The binder covers a face of the secretion system C-terminal sorting domain-containing protein from Chryseobacterium that is built from β-strands and their adjoining loops. Aromatic side chains, lysines and threonines lie along the strands, while the loops are mostly polar or charged.

Target sequence: MAIDDLTWTCYSTLGVNESTKSVQLPIYPNPIKNSEYLYLNKKVNEILIYNSEGRLIKKSNLKSNSILINDLLKGMYFLKTENTTQKFIVN

The binder is a 117-residue nanobody with this starting sequence: QVQLQESGGGLVQAGGSLRLSCAASGSSSSPFMMGWYRQAPGKQRELVAVITSGDPDYADSVKGRFTISRDNAKNTVYLQMDSLRPEDTAVYYCNALSMSGTFEEYWGQGTQVTVSS

In silico complex, binder last:
């Protein structure tokens, strides 16, 4: 297993490699409060945030490693990038 | 365990169409979110389209040419690709997010799409 600050690569055991995942360090803080920045541990080209009902609530096309969380209802959200999707909580 | 199987890739002339399919198996419920990513040689992977319970979302580069849809009875997501261009040449990966039990993200093995000029 190769480890760095931003991305982990894991490999399957014997004989089957059904998928290869790029393991990302968790976004933080999680939980997060409104008026705080959510940090992604590396720059990404696009950030999409979905609420727990699957509706897109925020989109940013700025290359960034952070995004301001503001005016969101308390609850569970999903942050999707070109690399992966991660869950976070607004409380 | 959810398994994703892509199909429908191939070689097509510019201006042509292809329809990709991705069947999800190994789960008793439809994934919460499904989508398509693509990766051209030497480039970073990019999001192409996402479908949830709301309206679909598309990358700007494919908006108006590609249509994502799903058939929940078959646990299958489709990508209809029209007006194909050589720059659409890439390996296309199906992606799914399951919320049954634990939060888990799944990826397919990929299907090659090659658009010749």
């Amino acid at each position: 297993m190769a480890i760095d600050d931003l991305t982990w690569t894991c490999y399957s055991t014997l004989g089957v490699n059904e998928s290869t995942k790029s393991v990302q360090l968790p976004i933080y803080p999680n939980p997060i409060k409104n008026s705080e920045y959510l940090y992604l541990n590396k720059k990404v080209n696009e950030i999409l945030i979905y609420n727990s009902e699957g509706r897109l609530i925020k989109k940013s096309n700025l290359k960034s490693n952070s995004i301001l969380i503001n005016d969101l209802l308390k609850g569970m959200y999903f942050l999707k990038t070109e690399n992966t999707t991660q869950k976070f909580i607004v409380n | 365990q959810v398994q994703l199987q892509e199909s429908g890739g191939g070689l097509v002339q510019a201006g042509g169409s292809l329809r990709l399919s991705c069947a999800a198996s190994g789960s008793s419920s439809s994934p919460f979110m499904m989508g398509w990513y693509r990766q051209a040689p030497g480039k970073q992977r990019e999001l192409v389209a996402v479908i949830t319970s709301g309206d679909p979302d598309y990358a700007d580069s494919v908006k108006g040419r590609f249509t994502i849809s799903r058939d929940n009875a078959k646990n299958t997501v489709y990508l209809q690709m029209d007006s194909l261009r050589p720059e659409d040449t890439a390996v296309y990966y199906c992606n799914a997010l399951s919320m049954s039990g634990t939060f888990e993200e799944y990826w397919g093995q990929g299907t090659q799409v090659t658009v010749s000029s």

All structures and binding outcomes here come from a computational model judging predicted interfaces, and none is measured. Numbering is sequential along each chain rather than by an antibody scheme, and residues belong to the binder unless marked as the target's.

At the start, F32 of CDR1 and L97, M99 and F103 of CDR3 gather around target F78. M33, T52 and D57 rest against target Y50, while Y37, N95 and E105 make polar contacts with target K80. Each step alters the baseline, the best design so far, and is compared with it.

Step 1. Once F32Y/V50T/T52K is introduced, the predicted interaction with the target weakens sharply. In the baseline, F32 lies against target F78 and the target's S52–G54 loop. In CDR2, V50 touches target K80, and T52 fits against target Y50 while hydrogen-bonding to the backbone of target G54. The variant cannot be placed reliably. A long, charged lysine may not fit where threonine does, but the three changes cannot be separated.

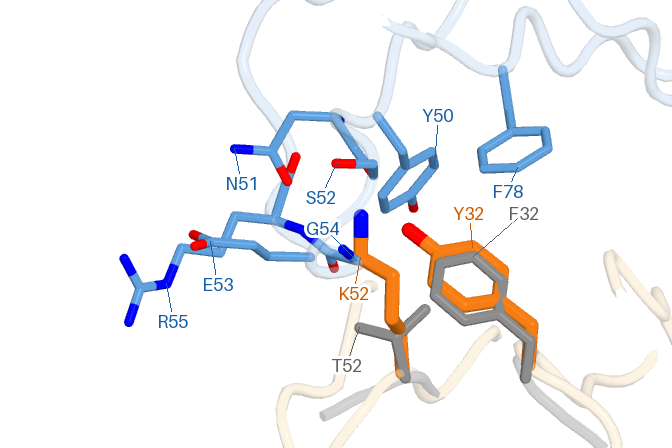
F32Y and T52K are laid onto the earlier pose near target Y50, G54 and F78, with old side chains gray, new ones orange and target residues blue. These views use one predicted model apiece and draw its polar contacts as dashes; the text goes by what most predictions agree on, which may be fewer bonds.

Step 2. Predicted affinity for the E105Q variant goes down. E105 in CDR3 forms a salt bridge with target K80 and hydrogen bonds with target T84 and T85. Glutamine has nearly the same shape without the charge, so the carboxylate probably matters, although the variant gives no dependable structure to confirm why.

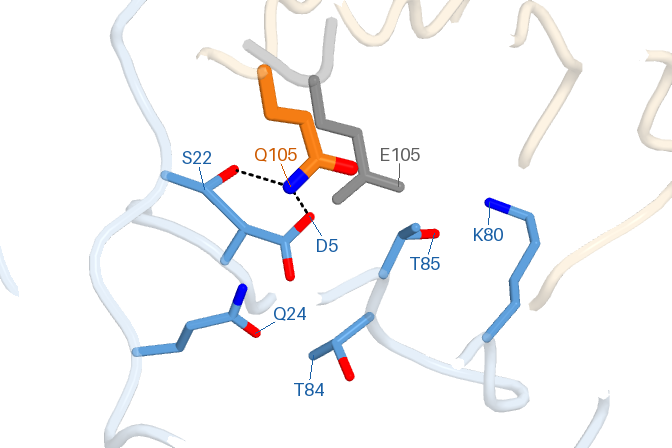
E105Q is shown with target K80, T84 and T85.

Step 3. Summary for F32Y/N95Q/F103Y: a large predicted setback. Both phenylalanines flanking target F78 gain a hydroxyl, and the CDR3 amide that hydrogen-bonds to target K80 grows longer. Crowding or a buried hydroxyl could be responsible, but the new binding geometry is uncertain.

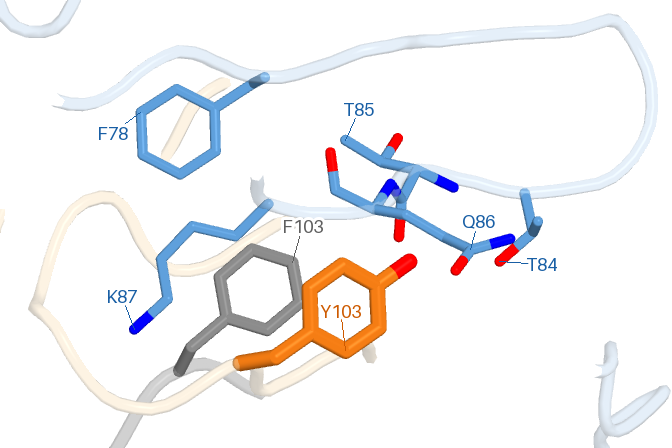
F103Y is laid onto the earlier pose beside target F78, T85 and Q86.

Step 4. With S28T/G54L/D57T, binding to the target rises, per the model, and this becomes the baseline. In CDR2, a glycine that only grazes the target gives way to a leucine lying across target E53, G54 and R55. T57 keeps the aspartate's hydrogen bond to target Y50 but not its packing, and S53 loses its bond to the backbone of target E53. Position 28 in CDR1 has no lasting contact either way. The extra surface buried by leucine is a plausible source of the gain, though it is not tested alone.

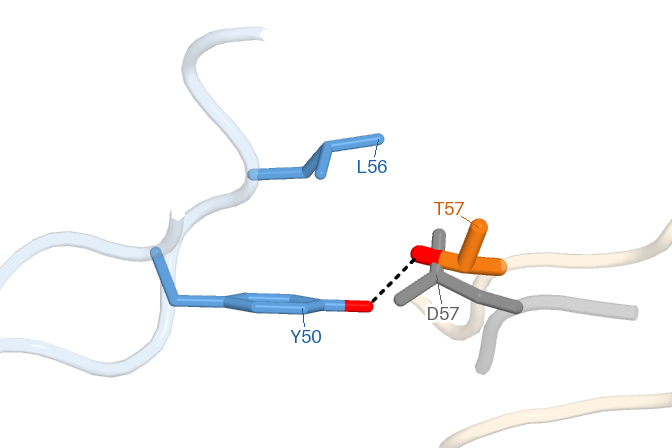
D57T is shown with target Y50 and L56.

Step 5. Once V50A/Y58F/L97Y is introduced, the modelled interaction weakens. Y97 reaches target F78 as well as target T85, which is the leucine's partner in this baseline. However, the short A50 nearly lets go of target Y50 and K80, and F58 loses a faint contact with target K59. F32 also withdraws from target S52 and E53, and framework R45 loses its bond to the backbone of target E82. These losses seem to outweigh anything the new ring adds.

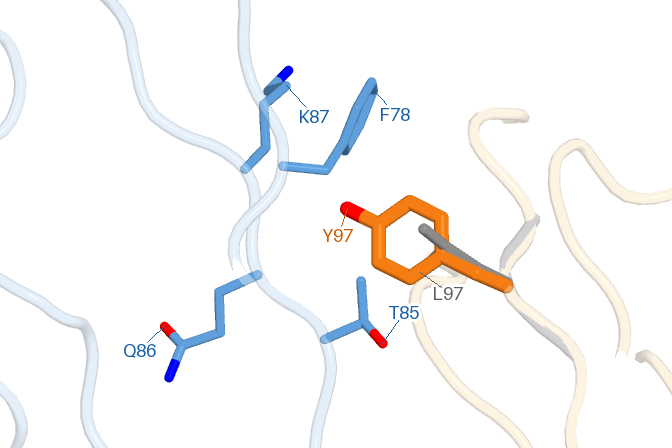
L97Y is shown near target F78 and T85, with the old binder laid onto the new pose.

Step 6. Predicted affinity for the L97N variant goes up, and the change is kept. Asparagine still rests on target T85 and adds hydrogen bonds to target K80 and T85. Framework Q44 gains a bond to target N45, while F32 loses touch with target E53 and M33 with target K80. Between an amine and a hydroxyl, a small amide appears to suit this CDR3 site better than a hydrocarbon.

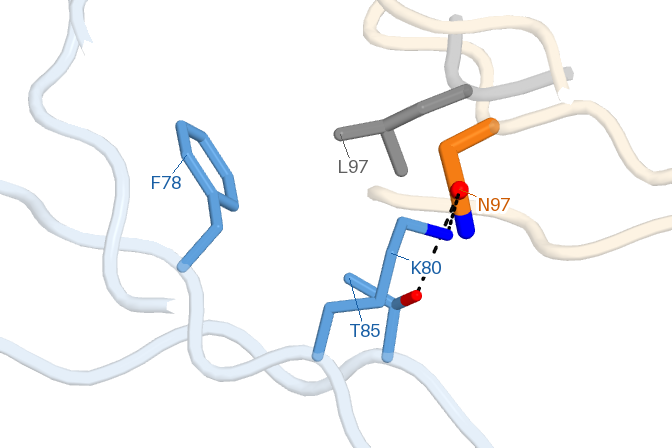
L97N is shown with target F78, K80 and T85.

Step 7. Summary for P31I: a predicted improvement, carried forward. Neither residue at this CDR1 position makes lasting contact with the target. Nearby, M33 regains target K80, while F32 leaves target S52 and G54, and N97 loses its hydrogen bond to target T85. The contacts do not explain the gain, though removing proline may let the loop settle differently.

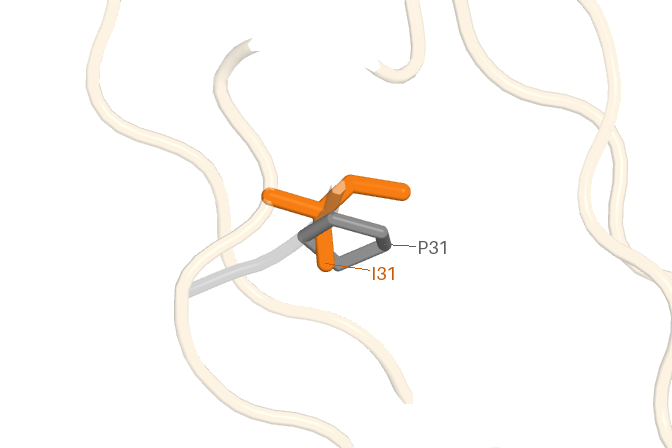
P31I is shown with no target residue near enough to draw.

Step 8. With S100G, binding holds roughly steady, per the model, and the baseline keeps serine. Neither residue engages the target from this point in CDR3, which fits the lack of a clear effect.

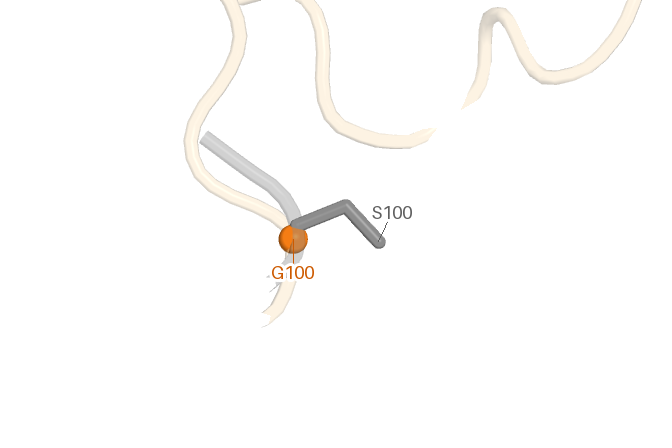
S100G is shown with no target residue within drawing range.

Step 9. Once T52H/F103Y/E104H is introduced, the predicted interaction weakens greatly. E104 has no steady partner, but T52 sits against target Y50 and G54, and F103 spans target F78 and T85 through K87. No reliable arrangement emerges for the variant, and added bulk at either packed site could be the cause.

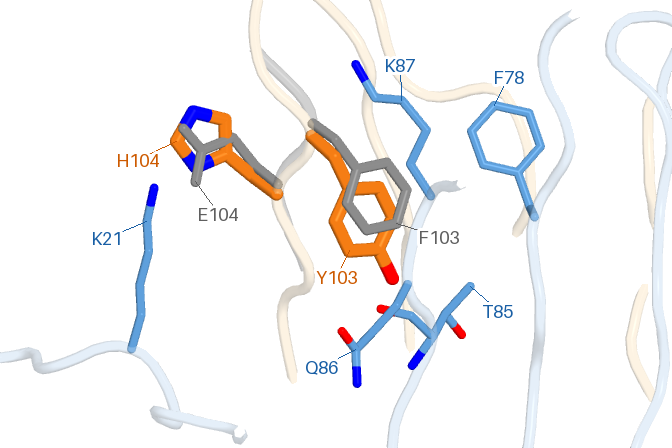
F103Y and E104H are laid onto the earlier pose near target K21, F78 and T85 through K87.

Step 10. Predicted affinity for the T57I/N97Q/F103L variant falls steeply. Isoleucine lacks the hydroxyl of T57, which bonds to target Y50. Glutamine lengthens the amide that meets target K80, and leucine removes the ring lying on target F78. Any of these might hurt, and the modelled complex is too uncertain to say which.

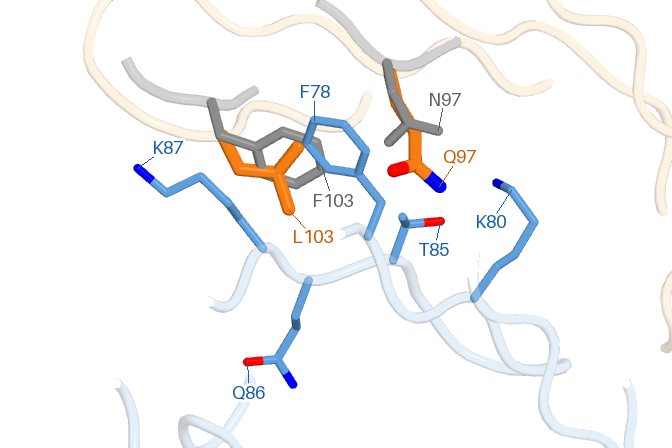
F103L and N97Q are laid onto the earlier pose beside target F78, K80 and T85.

Step 11. Summary for T52S: a large predicted setback. Serine keeps the hydrogen bond to the backbone of target G54 but, lacking threonine's methyl group, no longer touches target Y50. L54 slips off target G54 and the Y58 backbone loses a bond to target K59, although S53 regains its bond to target E53. This isolated change suggests that the methyl helps seat CDR2 and that the hydrogen bond alone is insufficient.

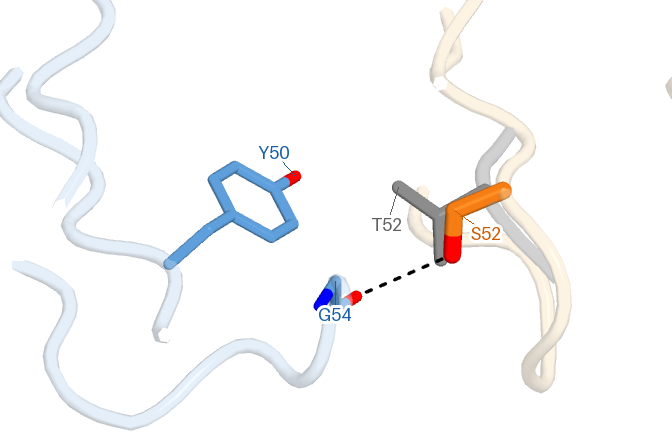
T52S is shown with target Y50 and G54.

Step 12. With F32Y/N97V/E105V, binding drops sharply, per the model. Valine side chains can replace neither the hydrogen bond from N97 to target K80 nor those from E105 to target T84 and T85. Stripping polar partners from this patch is a likely cost, but Y32 also alters the ring beside target F78, and the variant has no trustworthy placement.

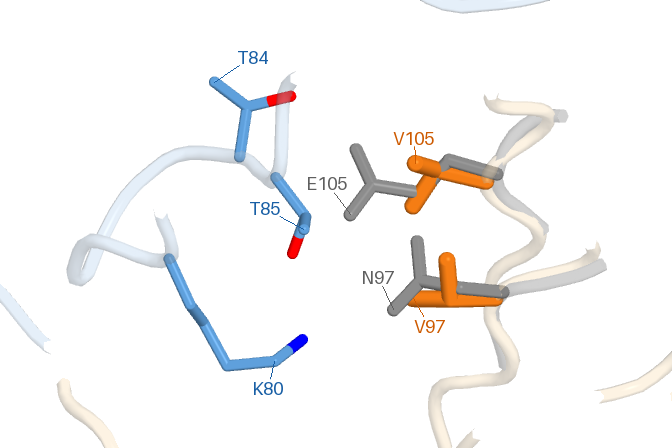
E105V and N97V are laid onto the earlier pose near target K80, T84 and T85.

Step 13. Once V50I/E105Q/Y106F is introduced, the computed interaction becomes far weaker. E105Q is already unfavorable alone in step 2. Isoleucine adds bulk where V50 meets target Y50 and K80, whereas Y106 has no regular contact to lose. With the new geometry unresolved, their shares of the loss are unknown.

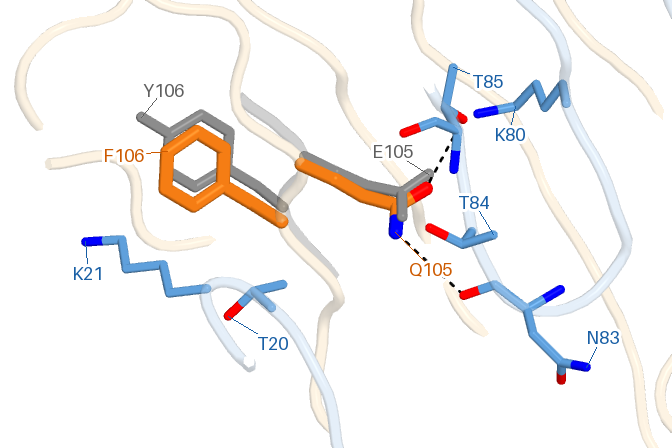
E105Q and Y106F are shown with target K80, N83, T84 and T85.

Step 14. Predicted affinity for the T57I/F103Y/E105I variant goes far down. The isoleucines remove side chains that hydrogen-bond to target Y50, T84 and T85, while tyrosine adds a hydroxyl to the ring against target F78. The model finds no convincing fit, as with the earlier replacements of F103 or E105.

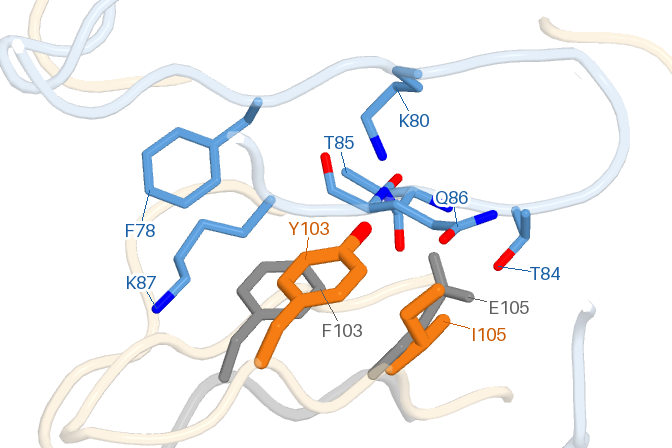
F103Y and E105I are laid onto the earlier pose beside target F78, K80, T84 and T85.

Step 15. Summary for T28S/N97L/E104K: a large predicted setback. Leucine still touches target T85 but gives up the hydrogen bond to target K80, undoing step 6. Positions 28 and 104 stay without steady contacts. T52 also parts from target Y50 and Y58 from target K59, although M99 picks up target F78. The lost amide probably contributes, and the charge reversal at 104 may too.

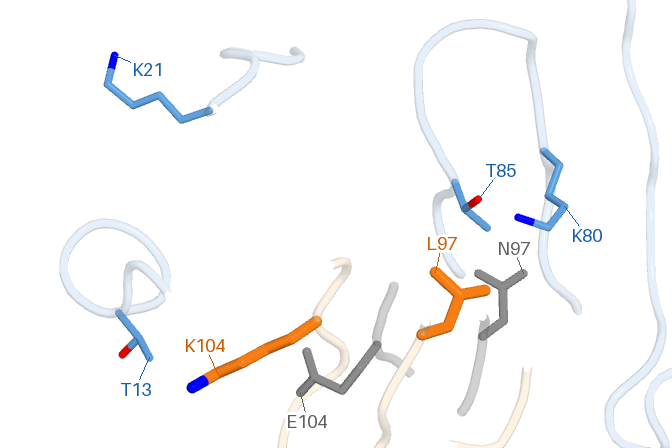
N97L and E104K are shown with target K21, K80 and T85.

Step 16. With P56I/T57F/S98A, binding rises, per the model, and all three changes enter the baseline. F57 gives up the hydrogen bond to target Y50 but spreads beyond target L56 to target E46, L48 and K59. Leucines and the carbon stems of charged side chains make a suitable bed for a ring. D55 gains contact with target R55 and a bond to the backbone of target L56, while Y58 and D60 lose their polar links to target K59. Positions 56 and 98 remain off the interface. F57 is the most visible contributor, but losing the proline may also reshape CDR2.

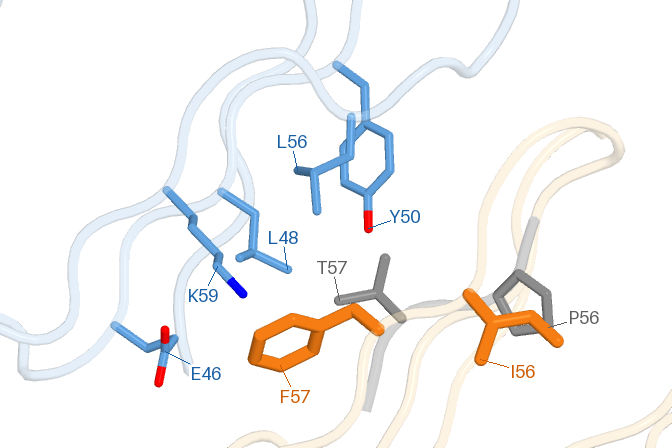
T57F and P56I are shown with target E46, L48, Y50, L56 and K59.

Step 17. Once F32Y/D55P/E105Y is introduced, the predicted interaction weakens severely, and the baseline stands. Proline restricts the backbone where D55 bonds to target L56, a bulky ring replaces the carboxylate at target T84 and T85, and Y32 brings a hydroxyl near target F78. The variant has no reliable structure to distinguish these possible costs.

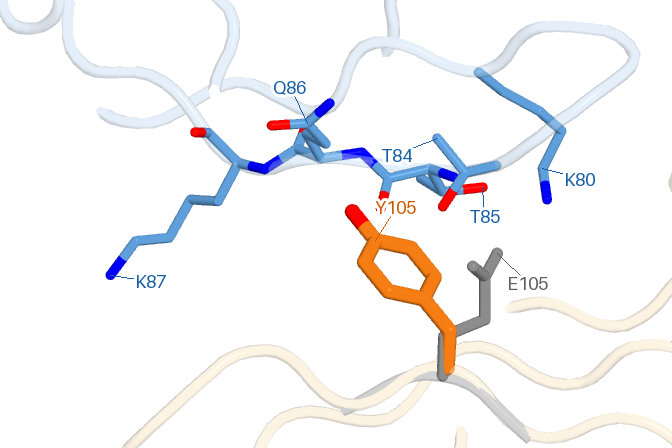
E105Y is laid onto the earlier pose near target K80, T84 and T85.

The best design is that of step 16, carrying S28T/P31I/G54L/P56I/D57F/L97N/S98A. It has a confidently modelled interface and is predicted to bind far better than the start.

Final sequence: QVQLQESGGGLVQAGGSLRLSCAASGSTSSIFMMGWYRQAPGKQRELVAVITSLDIFYADSVKGRFTISRDNAKNTVYLQMDSLRPEDTAVYYCNANAMSGTFEEYWGQGTQVTVSS

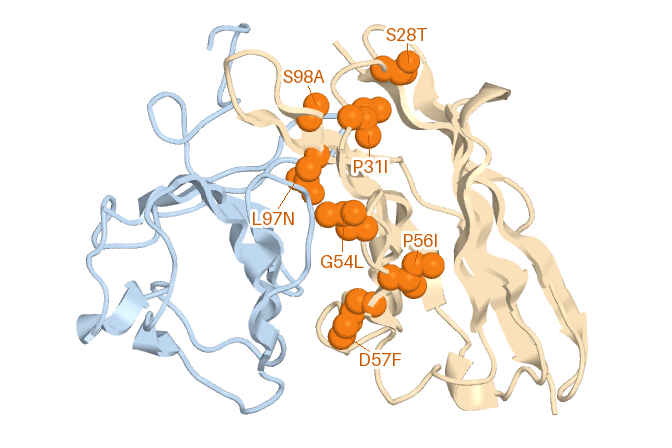
The whole final complex is shown with the target pale blue, the binder pale orange and side chains that differ from the start as orange spheres.

The predictions favor polar partners around target K80, T84 and T85. Single changes support asparagine over leucine at 97 and glutamate over glutamine at 105, and Y37 and N95 add further hydrogen bonds there. Target F78 is covered by F32 and F103. Every variant replacing either fares much worse, though always with other changes present.

Along target Y50 and the following loop, the predictions favor threonine at 52, apparently for both its methyl and its hydroxyl. V50 is retained, and larger nonpolar side chains at 54 and 57, leucine and phenylalanine, accompany gains, though the evidence for these three comes from combined changes. Away from the contacts, isoleucine is preferred to proline at 31.

For predicted binding, avoid trimming T52 to serine, neutralizing E105 or returning 97 to a hydrophobic residue. Treat bulky residues at 52 and tyrosine at 32 or 103 as risky.